Recognition of a DUF2116 Zn-ribbon protein by a helical minibinder

A tyrosine, with its broad ring and hydrogen-bonding tip, stood out among the strands and loops of the site on this target, a DUF2116 family Zn-ribbon domain-containing protein from Prolixibacteraceae. Nothing was measured in the laboratory: every structure and outcome described here was computed.

Target sequence: MEERKCLECGEQLRGRADQKFCSDACRNAYNNKKMSGSTNYIRKINRILKKNYTILKELNYNDKTTTYKNALMKQGFNFNHFTHIYKTRNGRIYYFCYDQGFSVLENDKYLLVRKEGLVGSI

Starting binder: DPEEDRRLFEIHLEAAGDILRDMPGVSDERVAAIQNRLRELARQRGQYDPAGVWDYMQRAAAQ

The predicted pose of the binder on its target:
Amino acid sequence: MEERKCLECGEQLRGRADQKFCSDACRNAYNNKKMSGSTNYIRKINRILKKNYTILKELNYNDKTTTYKNALMKQGFNFNHFTHIYKTRNGRIYYFCYDQGFSVLENDKYLLVRKEGLVGSI
Amino acid sequence: DPEEDRRLFEIHLEAAGDILRDMPGVSDERVAAIQNRLRELARQRGQYDPAGVWDYMQRAAAQ
């Protein structure tokens, strides 16, 4: 493997054997291209999580204590993405998008829960 | 449906209690005391409001 070309522009490198870029400009451009894909993916997941959060918060704002799976589906809730899962000592599982969440009850009914005001309150 | 409201009230009370027990400085005894106080208030009113559980537990825990 005797290639001595800049990874960004393809120009011949004449410096040290470990040199990968002909300039700081090429190094920055190469690294920026690599980062843009990761940033787009993160933004996509954040949009999904924010939508889930908004759906749950709106239900809680309207004093809903339960909902059904079909109602969540109709609003575009994504059942594959959460910020975290909390499992209690007695085995109940809570799924959270930030401080809004749910637990699964029987018959496709969902218990709505929230940490808003309970966690980190003064 | 009063029977369903009572059932959901207890489930929400358990859920809020679970979350409170994870807070630093909140003992299991204090969580139980807050839960029992709300049960008694609901009994005295003759009304078990599941939505009111979170507001009460928030205020009690903040003290």

That tyrosine, the target's Tyr86, met the first of the 63-residue binder's three helices. Each candidate carried mutations in the binder and was compared with the current lead, initially the starting design.

1. Arg7→Ile removed a helix 1 charge near the target's like-charged Lys109, while Asp55→Phe removed a helix 3 salt bridge to Arg114. With both adopted, the target was predicted to be held more weakly. No reliable arrangement emerged; losing the bridge may have outweighed any relief from repulsion.

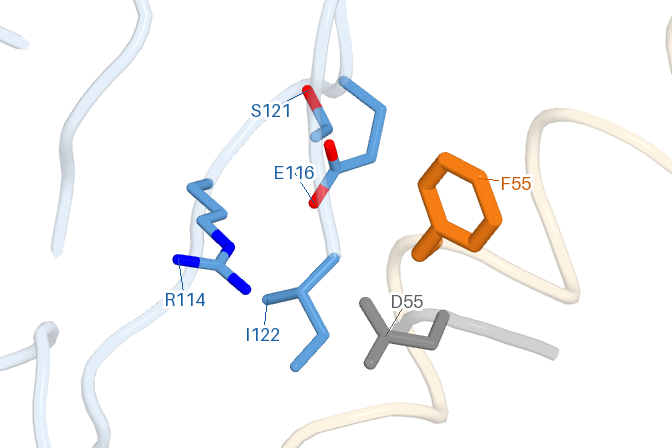
Asp55→Phe near the target's Arg114 and Glu116, with the old side chain gray, the new one orange and target residues blue. Dashes in these pictures mark polar contacts in a single prediction; the text follows the consensus of the predictions, so the two can differ.

2. Arg7→Ala again removed the charge beside the target's Lys109, and Ala15→Lys replaced a helix 1 methyl resting on Tyr94. Following these mutations, the modelled complex showed impaired binding and an uncertain geometry. Lysine may have crowded the ring, though neither change was tested alone.

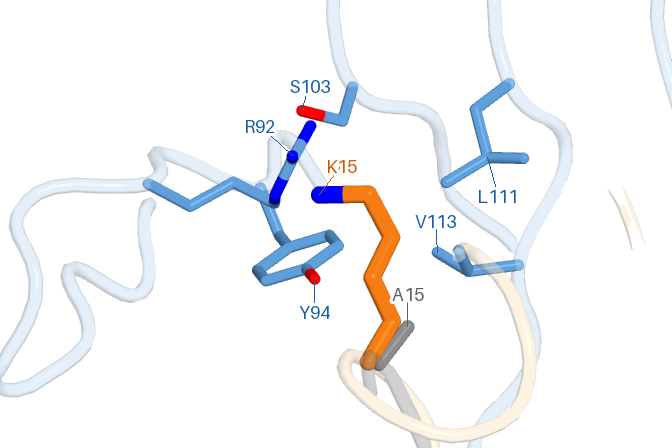
Ala15→Lys, overlaid on the earlier pose, with the target's Arg92, Tyr94 and Leu111.

3. Glu14 in helix 1 hydrogen-bonded to the target's Asn90, and Asp28 in helix 2 paired with Arg89. Swapping in Glu14→Tyr and Asp28→Gln left a weaker predicted binder that could not be placed reliably. Removing acids beside an arginine-bearing stretch plausibly cost electrostatic attraction.

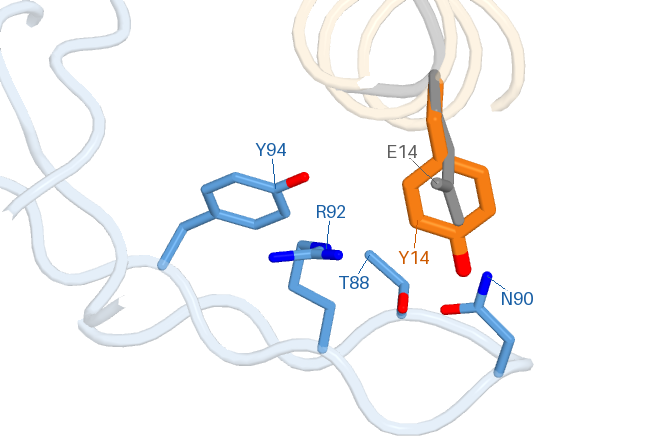
Glu14→Tyr, overlaid on the earlier pose, with the target's Thr88, Asn90 and Arg92.

4. Glu4→Tyr and Ile19→Ala altered helix 1 residues that, respectively, formed a salt bridge with the target's Lys109 and leaned against Lys115. With these in place, the computed hold on the target loosened, and the binder's position became doubtful. Lost charge pairing or lost nonpolar bulk could have been responsible.

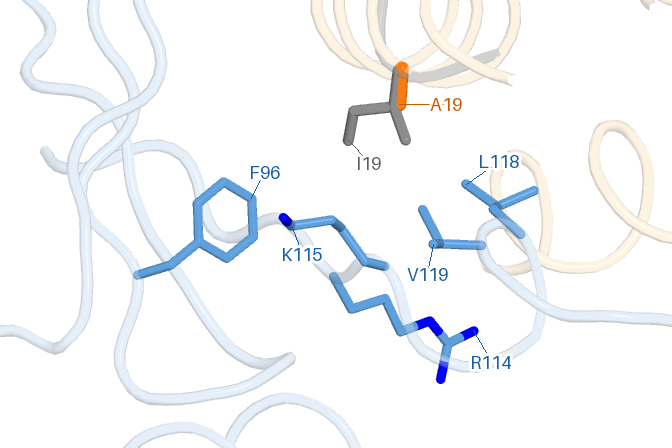
Ile19→Ala, overlaid on the earlier pose, with the target's Phe96, Lys115 and Leu118.

5. Glu4→Asp shortened the partner of the target's Lys109. His12→Asp replaced a helix 1 ring that touched Thr65 and Leu111 and hydrogen-bonded to the Thr65 backbone. After both mutations, predicted binding was impaired, with no dependable structure. A carboxylate beside leucine may have been costly to strip of water.

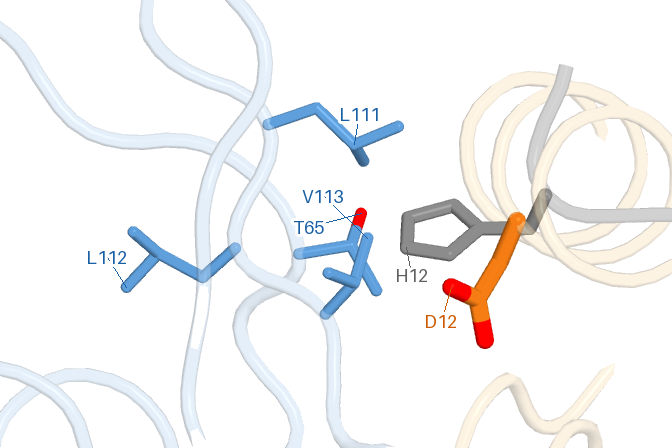
His12→Asp with the target's Thr65, Leu111 and Val113.

6. Ala15→Asn alone changed the methyl lying against the target's Tyr94. Introducing it gave a weaker binder in the prediction, without a settled orientation. As with lysine, a larger, polar side chain probably fitted poorly where the helix approached the ring.

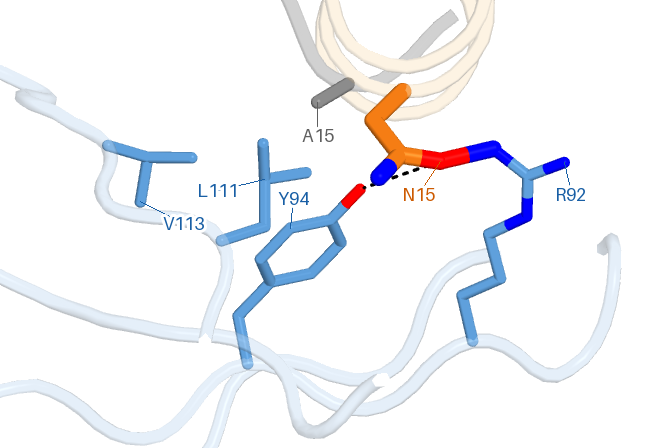
Ala15→Asn with the target's Tyr94, Leu111 and Val113.

7. Ala62→His enlarged a residue at the end of helix 3 that had no consistent target contact. With histidine adopted, the target was expected to be held more tightly, and this candidate became the current lead. The ring only grazed the target's Gly117, too little to explain the gain clearly.

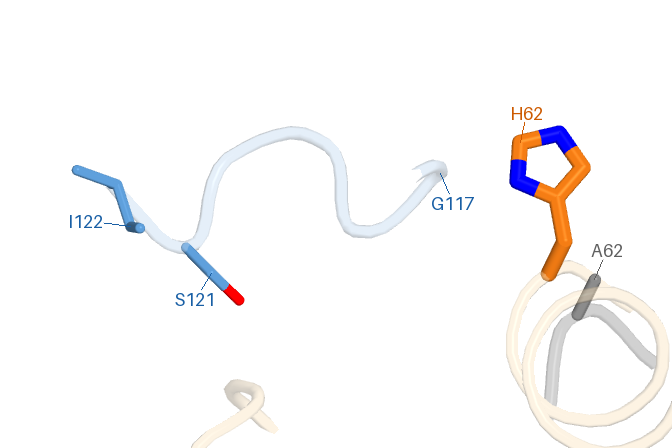
Ala62→His with the target's Gly117, Ser121 and Ile122.

8. His62→Leu exchanged that ring, lightly touching the target's Gly117, for a nonpolar branch. Following the mutation, computed binding declined and no convincing complex formed, so histidine stayed. So faint a contact did not readily account for the difference.

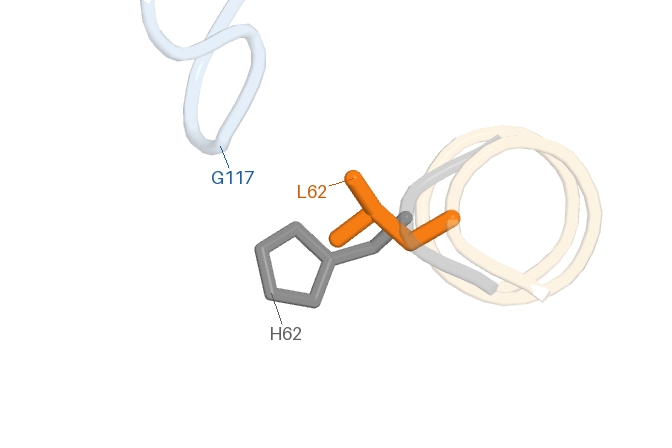
His62→Leu, overlaid on the earlier pose, with the target's Gly117.

9. Leu20→Met changed a helix 1 residue that brushed the target's Leu118. Asp22→Glu lengthened a nearby acid that by now rested on Tyr86 and paired with Lys115. Swapping in both produced a stronger predicted binder, which became the current lead. Met20 settled against Leu118, Glu22 kept the aspartate's contacts, and His62 gained a hydrogen bond to the Gly117 backbone. Longer, flexible side chains may have eased the fit, but their contributions were not separated.

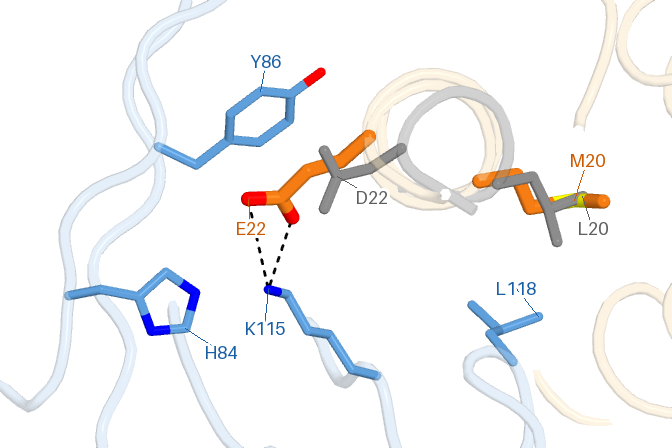
Asp22→Glu and Leu20→Met with the target's Tyr86, Lys115 and Leu118.

10. Pro50→Leu and Gln58→Leu changed helix 3 residues that, respectively, skimmed the target's Thr65 and lay against Gly117. With the pair adopted, the modelled hold was far weaker and the arrangement unreliable. Losing proline's rigidity might have disturbed the helix, or branched leucines might have fitted poorly against the loops.

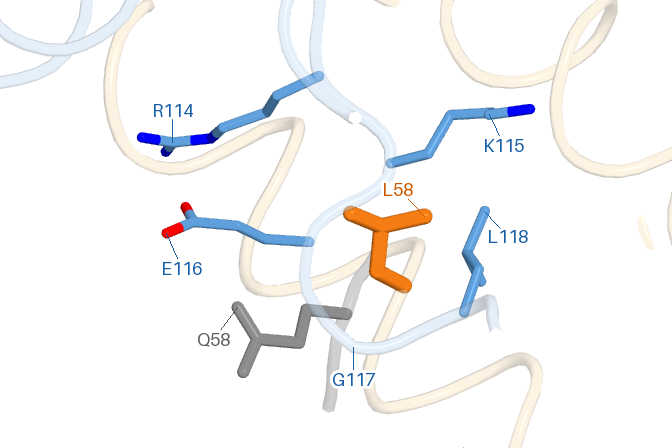
Gln58→Leu with the target's Glu116, Gly117 and Leu118.

11. His12→Ala gave up the ring's hydrogen bond to the target's Thr65 and its packing with Thr65 and Leu111; Gln58→Ala trimmed the residue against Gly117. Following these mutations, predicted binding improved, and both were carried into the current lead. Ala12 just reached Leu111 and Ala58 still met Gly117, while the binder's Leu8 gained contact with Thr65 and Thr66, and Ile19 with Leu118. Together, the smaller side chains perhaps let the helices seat more closely.

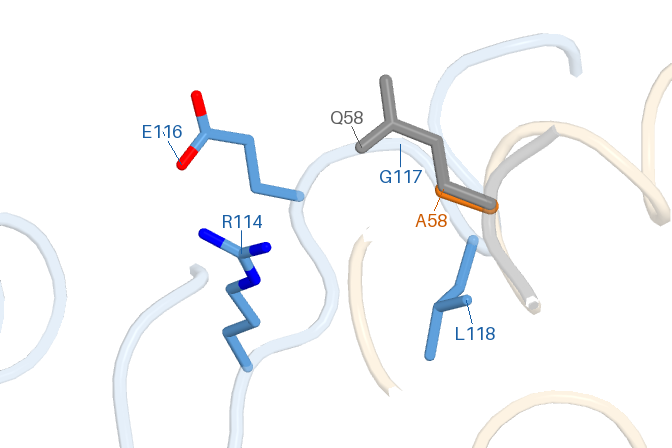
Gln58→Ala with the target's Arg114, Gly117 and Leu118.

12. Met20→Gln made the partner of the target's Leu118 polar, and Glu22→Phe removed the acid that met Tyr86 and Lys115. Swapping these in left a much weaker predicted binder with no trustworthy placement. Both nonpolar contact and charge pairing were probably sacrificed.

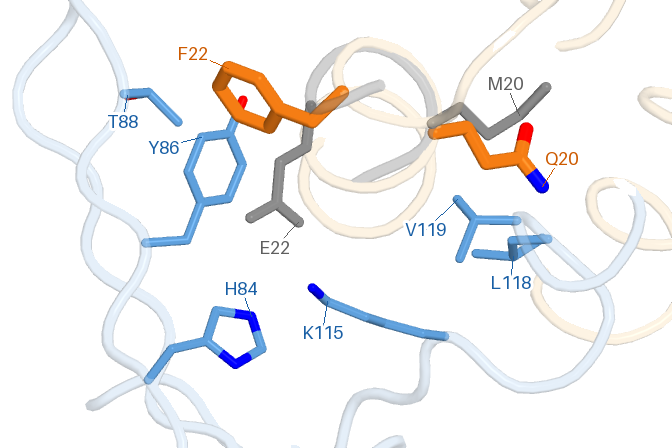
Glu22→Phe and Met20→Gln, overlaid on the earlier pose, with the target's Tyr86, Lys115 and Leu118.

13. Ala12→Tyr and, in helix 3, Ala61→Leu enlarged residues that lightly touched the target's Leu111 and Leu118, respectively. With both adopted, the target was predicted to be held less tightly. Tyr12 contacted Thr65, Leu111 and Leu112 and hydrogen-bonded to the Leu112 backbone; Leu61 still only grazed Leu118, which Ala58 now met. However, the binder's Leu8 lost Thr65 and its Ala51 lost Asp63, suggesting that added bulk displaced existing packing.

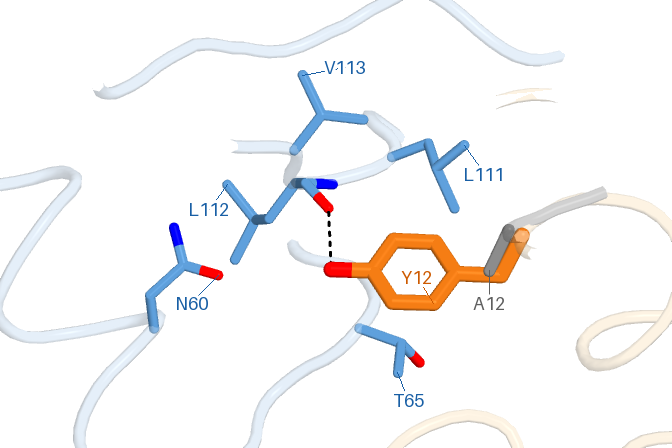
Ala12→Tyr with the target's Thr65, Leu111 and Leu112.

14. Glu22→Lys reversed the charge that lay on the target's Tyr86 and paired with Lys115. Following this single mutation, modelled binding was severely impaired and the geometry uncertain. Attraction to Lys115 had presumably become repulsion, consistent with acids appearing here in every lead.

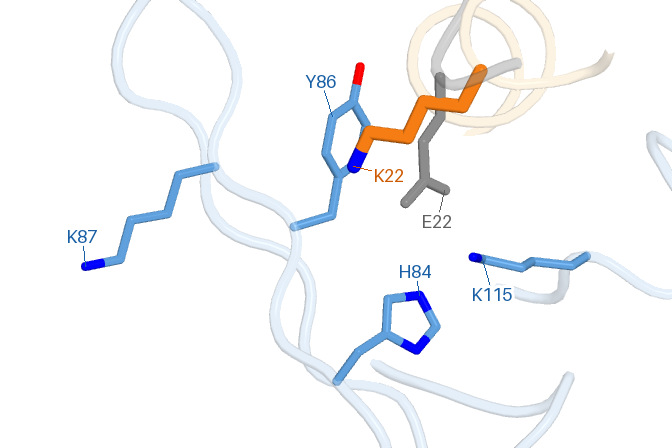
Glu22→Lys, overlaid on the earlier pose, with the target's Tyr86, Lys87 and Lys115.

15. Met20→Asp replaced the nonpolar chain against the target's Leu118 with a short acid. Swapping it in made a far weaker predicted binder, lacking a credible orientation. Leucine offers a carboxylate no compensation for shedding water, so this position probably needed hydrophobic character, as the glutamine candidate had hinted.

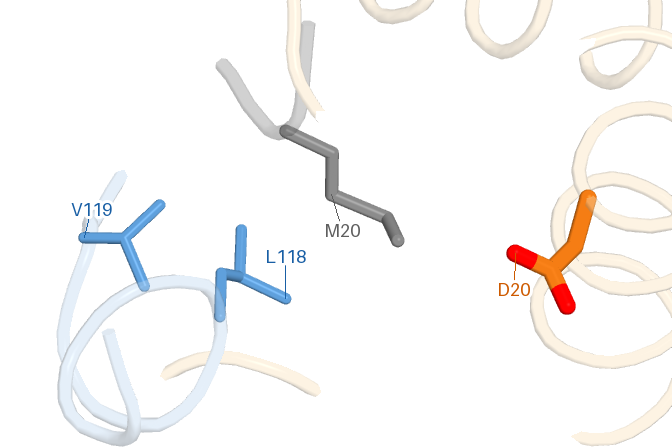
Met20→Asp, overlaid on the earlier pose, with the target's Leu118 and Val119.

16. Trp54→Phe shrank the helix 3 ring lying on the target's Val113, Arg114 and Leu118, while His62→Leu removed the hydrogen bond to Gly117. With both adopted, the computed hold was about equally tight, and the current lead was retained. Phe54 kept the same partners and Leu62 met Ser121; the binder's Ala51 gained a backbone hydrogen bond to Thr65, while Ile11 lost Leu111. Since leucine at 62 had fared worse earlier, its effect apparently depended on the surrounding sequence.

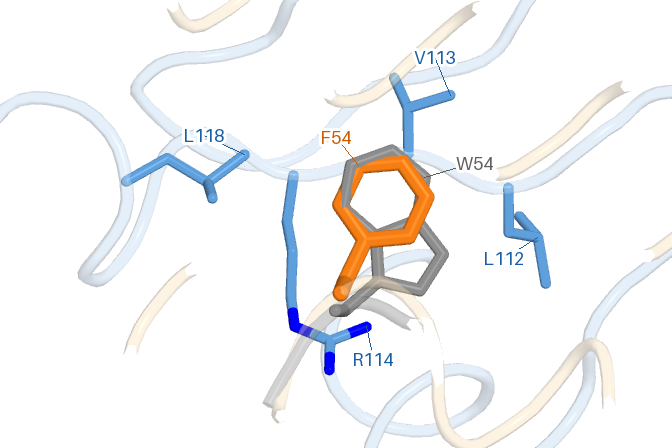
Trp54→Phe with the target's Val113, Arg114 and Leu118.

17. Ala15→Lys lengthened the residue against the target's Tyr94, and Ala61→Thr changed one that brushed Leu118. Following these mutations, predicted binding fell sharply, with no reliable complex. Threonine may have contributed, but the result agreed with the earlier signs of crowding at position 15.

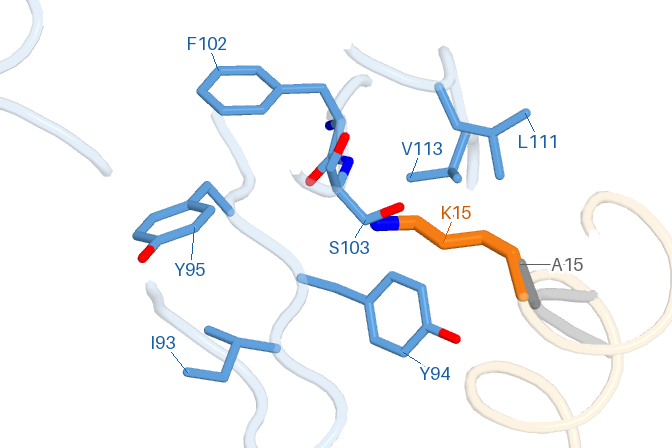
Ala15→Lys, overlaid on the earlier pose, with the target's Tyr94, Leu111 and Val113.

Candidate 11 was the best overall, combining His12→Ala, Leu20→Met, Asp22→Glu, Gln58→Ala and Ala62→His. Its interface was modelled with confidence, and its predicted binding far exceeded that of the starting design.

Final binder: DPEEDRRLFEIALEAAGDIMREMPGVSDERVAAIQNRLRELARQRGQYDPAGVWDYMARAAHQ

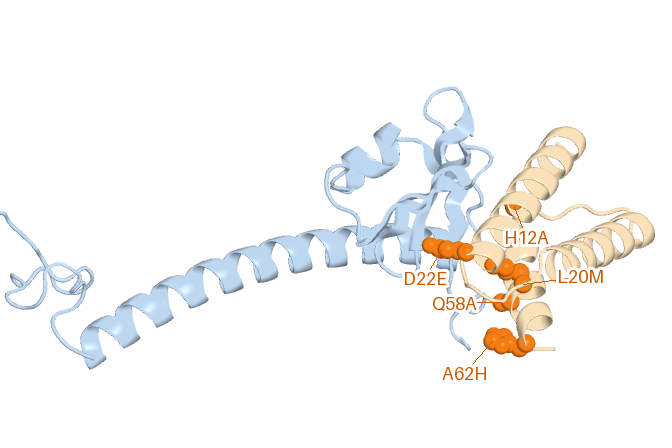
The final complex, with the target pale blue, the binder pale orange and the side chains that differ from the start as orange spheres.

The predictions favored a close-fitting nonpolar core supported by acids. On the binder, the clearest preferences were alanine at 15 against the target's Tyr94, a hydrophobic chain at 20 against Leu118, and an acid at 22 beside Tyr86 and Lys115. The binder's Leu8, Ile11, Ile19 and an aromatic ring at 54 supplied further packing across the target's Thr65, Thr66, Phe96, Leu111, Val113 and Leu118. Its Glu4 paired with the target's Lys109, Glu14 and Asp18 with Arg92, and Asp55 with Arg114, although none of these was tested alone. Alanines at 12 and 58 were favored as a pair, and histidine at 62 helped in some settings. The predictions argued against larger polar residues at 15, polarity or charge at 20, and positive charge at 22, and more tentatively against bulk at 12 that gained contacts at its neighbors' expense.